# Minibinder variants against a DUF3606 protein

The target was a small DUF3606 domain-containing protein from Sphingomonadaceae. Its site centred on a helix and the preceding loop, where aromatic side chains lay among acidic ones.

Target sequence: MFRSAARPDDKDARGPQDRARIALGEDYEVDYWTGKFGVSKETLEAAVKAVGNGADAVEQHLKG

Starting minibinder, 86 residues: PLLAIILRIIRLLRKMKRAKNARRKIRYIRQIKRNIRLAYNEIKRLVKLGPGAPGGISPATARAIKAILRSLIAQAHSVRDAALAQ

Predicted structure:
Amino acid sequence: MFRSAARPDDKDARGPQDRARIALGEDYEVDYWTGKFGVSKETLEAAVKAVGNGADAVEQHLKG
Amino acid sequence: PLLAIILRIIRLLRKMKRAKNARRKIRYIRQIKRNIRLAYNEIKRLVKLGPGAPGGISPATARAIKAILRSLIAQAHSVRDAALAQ
């Protein structure tokens, strides 16, 4: 409902999408999330492709 | 400019820890992340200058500074997550 393809960044802080999102285009984001999850950049990218850029969804995917 | 950016991130993190609720803390983490991007851009510039130039840094020094930045980001996420759990 509060997801919109036109406005992904504006809603991150206010609704059900307050959870962190992984921005693969930002080097500092890649550094942080690969370190946190203990995976390679390639593995992180594949997970985002499979389940989207929500950090919780990516973490669940990587855990199995 | 790199030191000034890092000090600003630290100041923002202190403000975030003192903020009264999760909503205010989220506003600070956004500012923290913006400043981390600025720091990464400055690190890239200093590495391009090289360690032989005034202000330039080696890739090894850049990695050490990025480790500090990762620790600061991790602290911000920890504060945010703790606040959301309450």
């Amino acid at each position: 409902m509060f997801r919109s393809a036109a406005r992904p960044d504006d809603k991150d802080a206010r609704g059900p999408q307050d959870r962190a999102r992984i921005a693969l285009g930002e080097d500092y984001e890649v550094d942080y999330w690969t370190g946190k999850f203990g995976v390679s950049k390639e593995t992180l990218e594949a997970a985002v492709k499979a389940v989207g850029n929500g950090a919780d969804a990516v973490e669940q995917h990587l855990k199995g | 400019p790199l030191l000034a950016i890092i000090l600003r991130i630290i100041r923002l993190l202190r403000k975030m820890k003192r903020a009264k609720n999760a909503r205010r803390k989220i506003r600070y983490i956004r500012q923290i992340k913006r400043n981390i991007r600025l720091a990464y851009n400055e690190i890239k510039r200093l590495v391009k200058l090289g360690p032989g130039a005034p202000g330039g840094i080696s890739p090894a020094t850049a990695r050490a500074i990025k480790a500090i930045l990762r620790s600061l980001i991790a602290q911000a996420h920890s504060v945010r997550d703790a606040a959301l759990a309450q």

All structures were computed rather than measured, as was every verdict on whether binding rose, fell or stayed level.

In the starting model, binder helices 2 and 3 faced the target's Tyr28, Tyr32 and Trp33 and its acidic Glu26, Asp27, Glu29 and Asp31. Each variant carried one mutation in the best binder so far, called the template.

## 1. Lys33→Ile

Lys33, on binder helix 2, lay against the target's Tyr28 and formed a salt bridge with its Glu29. The variant's predicted binding was weaker than the template's. It could not be placed reliably on the target, but a short, branched isoleucine probably lacked the reach of lysine as well as its charge.

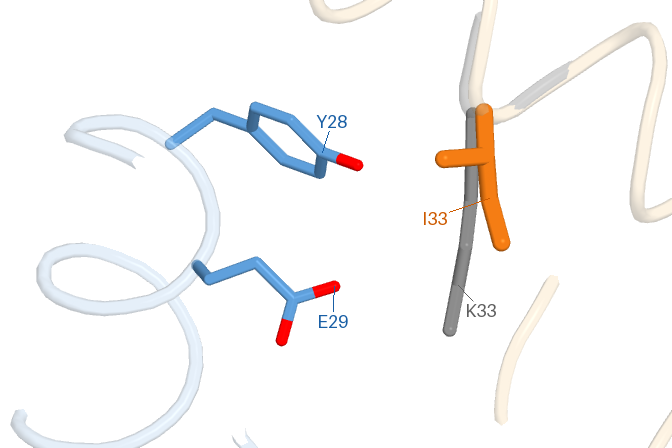
Lys33→Ile laid onto the template's pose near target Tyr28 and Glu29, with the old side chain gray, the new one orange and target residues blue. Dashes in these pictures mark polar contacts in a single prediction; the description keeps to bonds found in a majority of the models.

## 2. His77→Asn

His77, on binder helix 3, rested against the target's Tyr32 and Trp33. With asparagine in its place, predicted affinity rose, and the variant became the template. The binder shifted on the target, and Asn77 only grazed Tyr32. A smaller polar side chain may have let the helices settle more comfortably than the histidine ring had allowed.

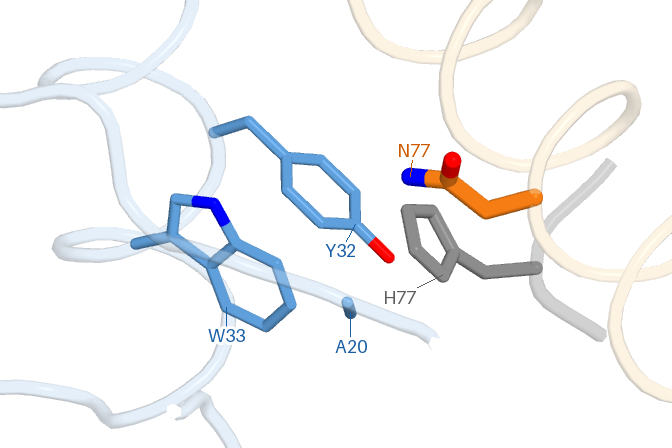
His77→Asn with target Ala20, Tyr32 and Trp33.

## 3. Asn77→Val

Valine replaced the new Asn77, which lightly touched the target's Tyr32. In terms of predicted binding, this was a large step backward, and asparagine stayed. No dependable pose emerged. Valine is similar in size but nonpolar and branched next to the backbone, which suggested that polarity or shape mattered here as well as size.

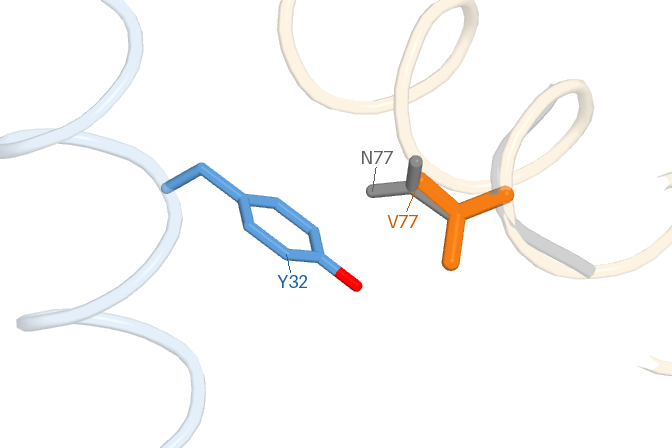
Asn77→Val overlaid on the template's pose, beside target Tyr32.

## 4. Leu84→Asp

Leu84, near the end of binder helix 3, brushed the target's Ala13 and Arg19. Following the mutation, the binder was expected to bind more weakly. Its placement was uncertain, so there was no evidence that aspartate paired with the nearby arginine. Losing leucine's nonpolar surface or its strong preference for helices may have been the cost.

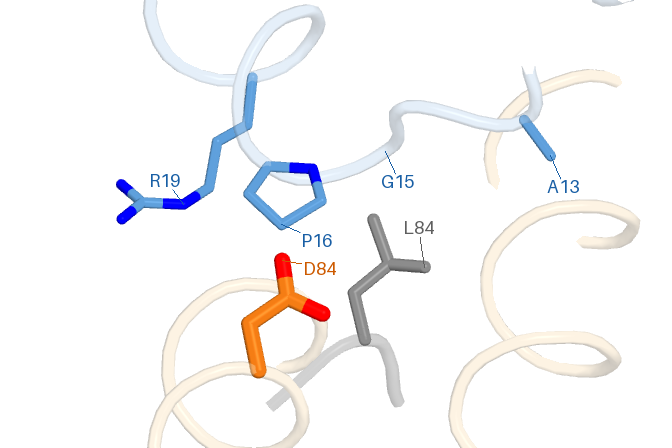
Leu84→Asp with target Ala13, Gly15, Pro16 and Arg19.

## 5. Asp81→Trp

Asp81, on binder helix 3, made only glancing contact with the target's Arg19. The computed effect of tryptophan on binding was unfavorable, and the model gave no trustworthy arrangement of the pair. The bulky ring may have crowded the target's loop, or the mutation may have removed a loose attraction between opposite charges.

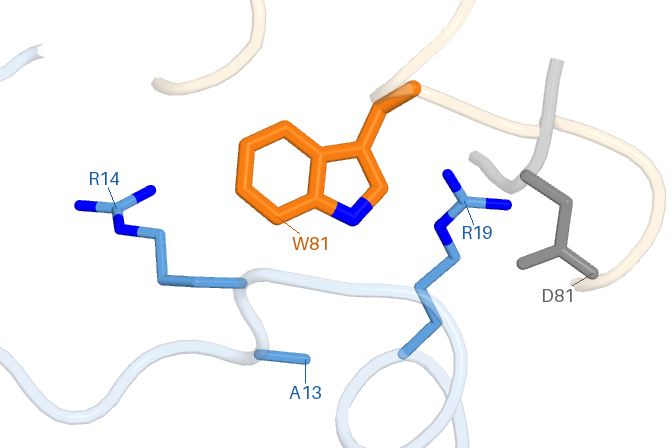
Asp81→Trp laid onto the template's pose, with target Ala13, Arg14 and Arg19.

## 6. Tyr40→Met

Tyr40, on binder helix 2, lay across the target's Asp27, Tyr28 and Asp31 and hydrogen-bonded to Asp31. Relative to the template, methionine made this a far poorer binder in the prediction, with no well-defined pose. A flexible thioether offers neither a flat ring nor a hydroxyl donor, so both the packing and the hydrogen bond probably suffered.

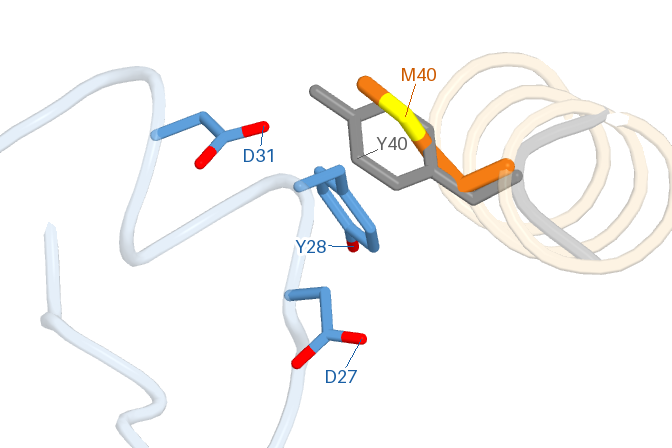
Tyr40→Met superimposed on the template's pose, with target Asp27, Tyr28 and Asp31.

## 7. Arg37→Asp

Arg37, on binder helix 2, touched the target's Glu26 and Tyr28 and formed a salt bridge with Glu26. Modelled binding of the aspartate variant was far weaker than the template's, and its position on the target was unresolved. Reversing the charge beside an acidic patch likely turned attraction into repulsion.

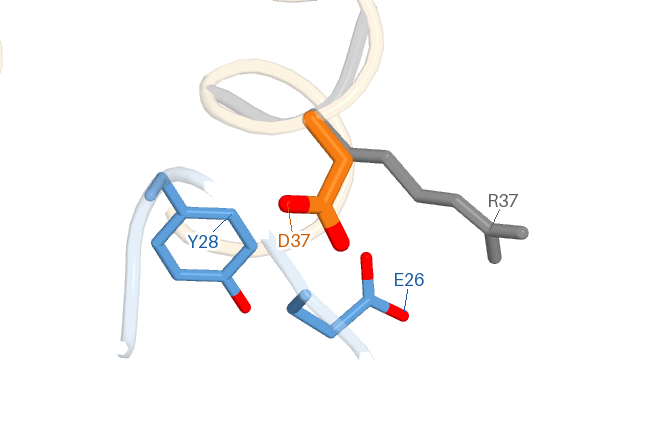
Arg37→Asp laid onto the template's pose, with target Glu26 and Tyr28.

## 8. Lys66→Gly

Lys66, on binder helix 3, just reached the target's Asp31. With glycine there, predicted affinity fell sharply, and no reliable complex was obtained. So faint a contact did not explain so large a loss. Glycine may have loosened the helix, while also removing a positive charge near an acidic surface.

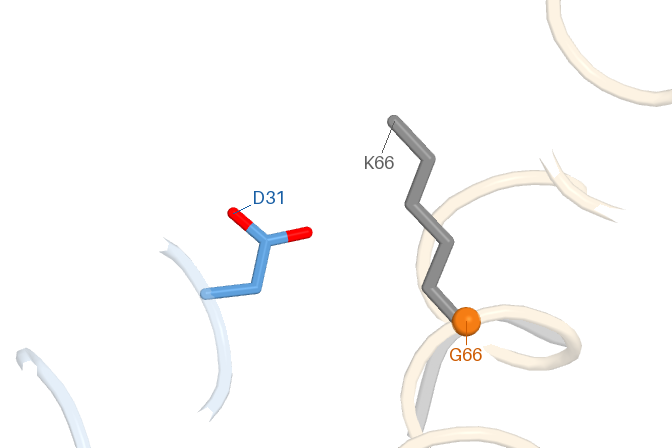
Lys66→Gly overlaid on the template's pose, beside target Asp31.

## 9. Arg37→Phe

Phenylalanine replaced the binder's Arg37, which paired with the target's Glu26 and leaned on its Tyr28. For predicted binding, this was a major setback. The binder could not be positioned with confidence. An aromatic ring and an acid had now both fared badly here, pointing to a need for a long, positive side chain opposite Glu26.

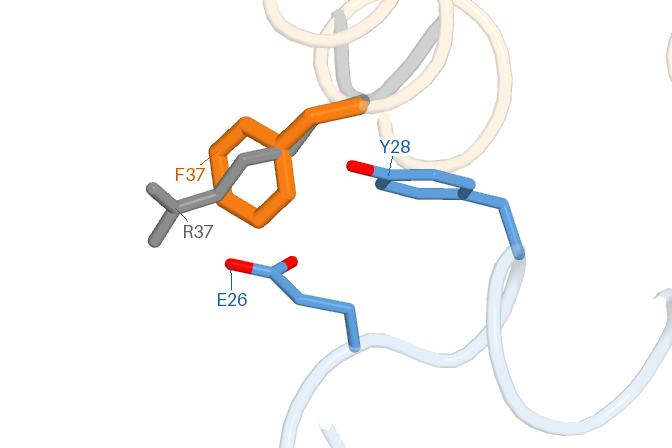
Arg37→Phe superimposed on the template's pose, with target Glu26 and Tyr28.

## 10. Lys33→Arg

This mutation kept the positive charge of binder Lys33, which met the target's Tyr28 and bridged to its Glu29. Afterward, the binder was predicted to bind more weakly, and its pose was doubtful. Charge alone was apparently not enough: lysine's slim chain may have fitted beside Tyr28 better than either arginine's broad tip or isoleucine's branch.

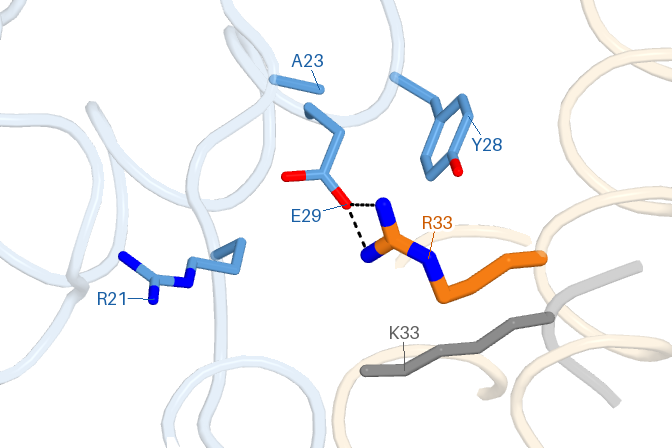
Lys33→Arg with target Arg21, Ala23, Tyr28 and Glu29.

## 11. Ile36→Met

Ile36, on binder helix 2, sat against the target's Tyr28. The computed effect of methionine on binding was favorable, and the mutation joined Asn77 in the template. Met36 still met Tyr28, while binder Ala74 gained contact with target Tyr32 and binder Arg37 came away from Tyr28. The flexible, unbranched side chain probably adapted better to the ring and allowed a small rearrangement around it.

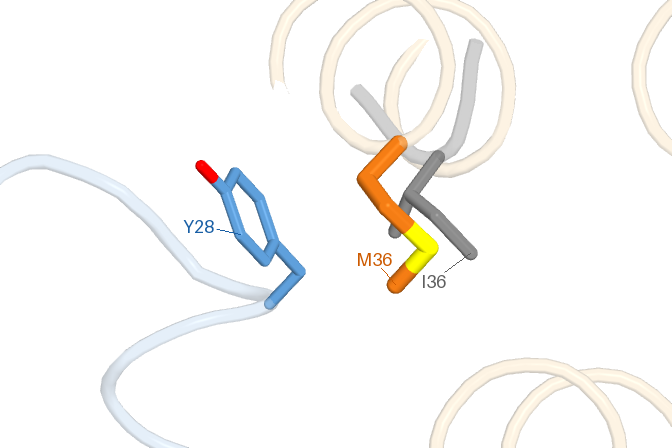
Ile36→Met beside target Tyr28.

## 12. Arg70→Lys

Arg70, on binder helix 3, lay against the target's Asp31. Lysine made the design a much poorer predicted binder than the template, and left it without a credible pose. Since the charge was unchanged, the loss more likely reflected shape or packing surface, though no contacts were available to confirm this.

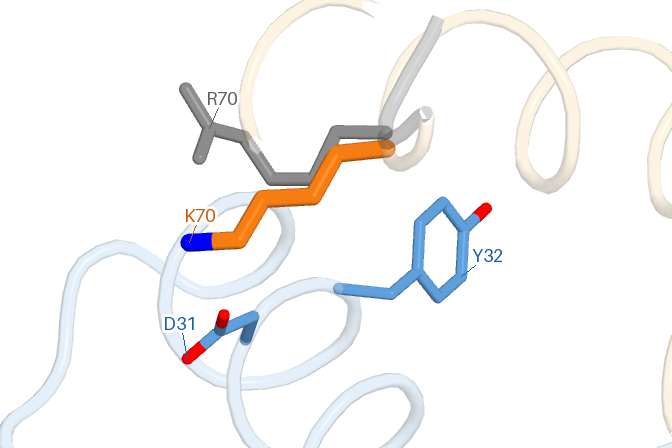
Arg70→Lys laid onto the template's pose, with target Asp31 and Tyr32.

## 13. Ile26→Met

Ile26, on binder helix 2, touched the target's Asp18, away from the central tyrosines. The variant's predicted binding was about on par with that of the template, which was retained. Met26 made no consistent contact with the target, suggesting that this outlying interaction contributed little.

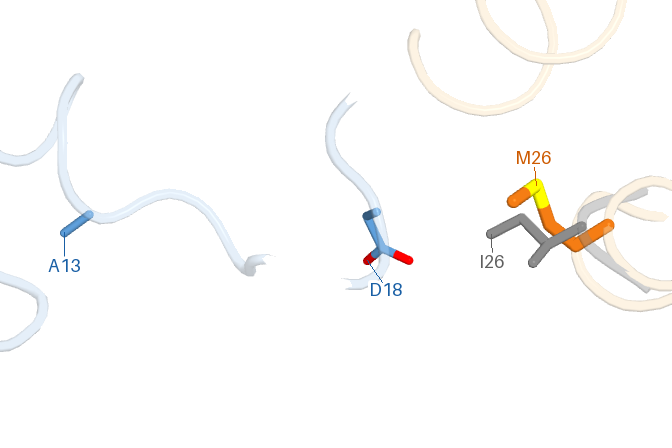
Ile26→Met with target Ala13 and Asp18.

## 14. Ile73→Phe

In the template, Ile73 on binder helix 3 contacted both Tyr28 and Tyr32 of the target. With phenylalanine, predicted affinity rose greatly, and the variant became the template. Phe73 kept both tyrosine contacts and also reached target Glu29, which lost its salt bridge to binder Lys33. The larger aromatic side chain probably filled the space by the tyrosines well enough to outweigh the lost ion pair.

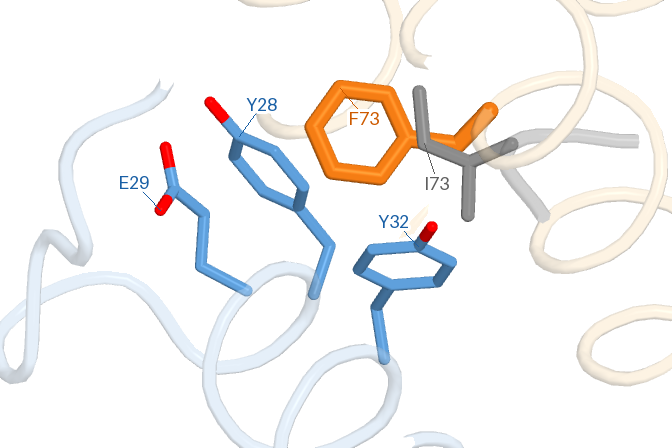
Ile73→Phe with target Tyr28, Glu29 and Tyr32.

## 15. Tyr40→Val

Valine replaced the binder's Tyr40, which covered the target's Asp27, Tyr28 and Asp31 and hydrogen-bonded to the last. In modelled binding, this was a long step back from the template, and no pose could be trusted. Valine was presumably too short to span that surface and, like methionine, had no hydrogen bond to offer Asp31.

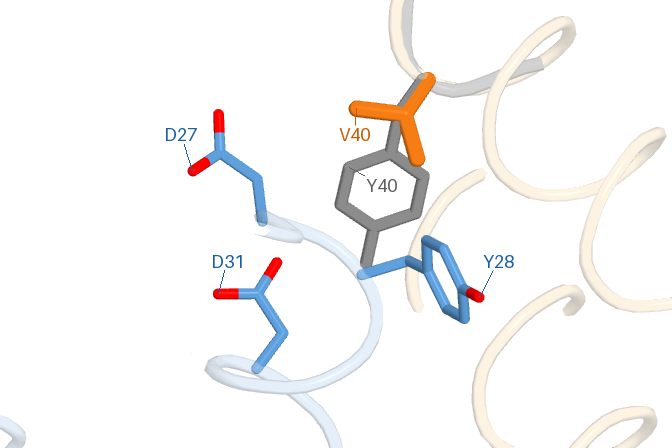
Tyr40→Val overlaid on the template's pose, with target Asp27, Tyr28 and Asp31.

## 16. Asn77→Gln

By this stage, binder Asn77 rested against the target's Tyr32. Following the change to glutamine, the binder was expected to bind about as strongly as before, and the template kept asparagine. Gln77 met the same tyrosine. The position seemed to accept an amide of either length more readily than histidine or valine, although those were assessed in earlier templates.

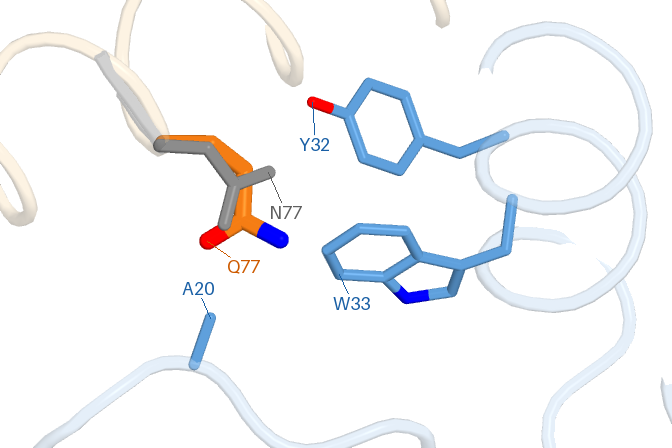
Asn77→Gln with target Ala20, Tyr32 and Trp33.

## 17. Arg70→Ile

Binder Arg70 touched the target's Asp31 without forming a salt bridge. The predicted effect of isoleucine on binding was favorable, and the mutation was carried forward. Ile70 contacted both Asp31 and Tyr32 of the target, while binder Leu84 lost contact with target Arg19. Together with the lysine result, this suggested that the position rewarded well-shaped packing more than positive charge.

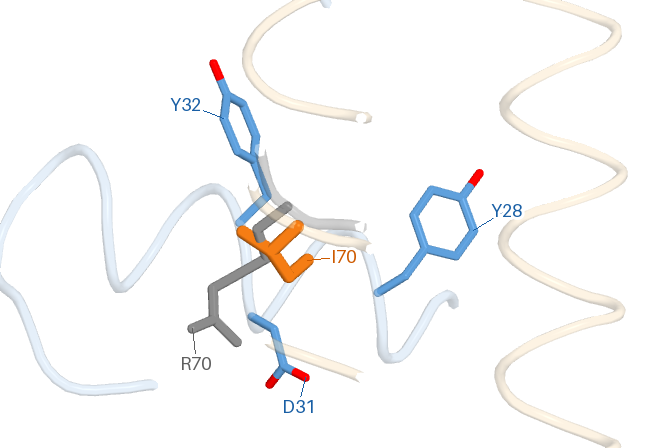
Arg70→Ile with target Tyr28, Asp31 and Tyr32.

## 18. Tyr40→Gln

Glutamine replaced binder Tyr40, which still spanned the target's Asp27, Tyr28 and Asp31 and hydrogen-bonded to Asp31. The result was predicted to be a far poorer binder than the template and was set aside. Gln40 hydrogen-bonded to target Glu26 and to the backbone of Asp27 and Tyr28. Binder Phe73 picked up target Glu29, a contact that came and went between models, but binder Lys33 left target Tyr28, and binder Gln86 lost a backbone hydrogen bond to target Arg14. The new hydrogen bonds apparently could not replace the tyrosine ring and its link to Asp31.

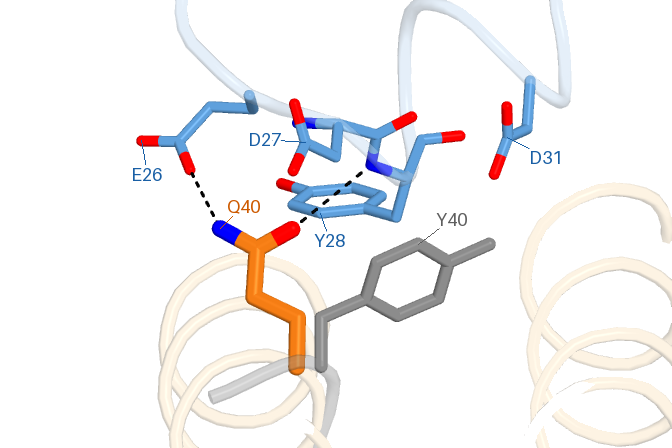
Tyr40→Gln with target Glu26, Asp27, Tyr28 and Asp31.

## The final design

The best design was variant 17, which carried Ile36→Met + Arg70→Ile + Ile73→Phe + His77→Asn. Its predicted binding was far better than that of the start, and its interface was modelled with confidence.

Final sequence: PLLAIILRIIRLLRKMKRAKNARRKIRYIRQIKRNMRLAYNEIKRLVKLGPGAPGGISPATARAIKAILISLFAQANSVRDAALAQ

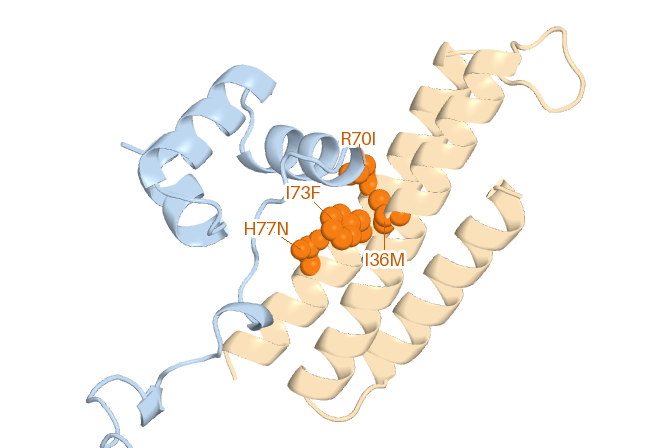
The whole final complex, with the target pale blue, the binder pale orange and side chains that differ from the start as orange spheres.

## What the target wanted from a binder

The predictions favored nonpolar packing around the target's Tyr28 and Tyr32. On the binder, that meant an aromatic Phe73 touching both rings, which gave the largest gain, a flexible Met36 against Tyr28, and Ile70 against Tyr32, with Ala74 alongside. Binder position 77 did best with a neutral amide, either asparagine or glutamine.

They also favored keeping three residues on binder helix 2: Tyr40 for its ring and its hydrogen bond to target Asp31, Arg37 for its salt bridge with target Glu26, and Lys33 for its fit against target Tyr28, to which it also made a backbone hydrogen bond in the final model.

The predictions argued against non-aromatic replacements at binder position 40, an acid or aromatic ring at 37, valine at 77 and, at the margins, glycine at 66, tryptophan at 81 and aspartate at 84. Even swaps between lysine and arginine were disfavored at 33 and 70, so side-chain shape appeared to matter at this acidic site even when charge was preserved.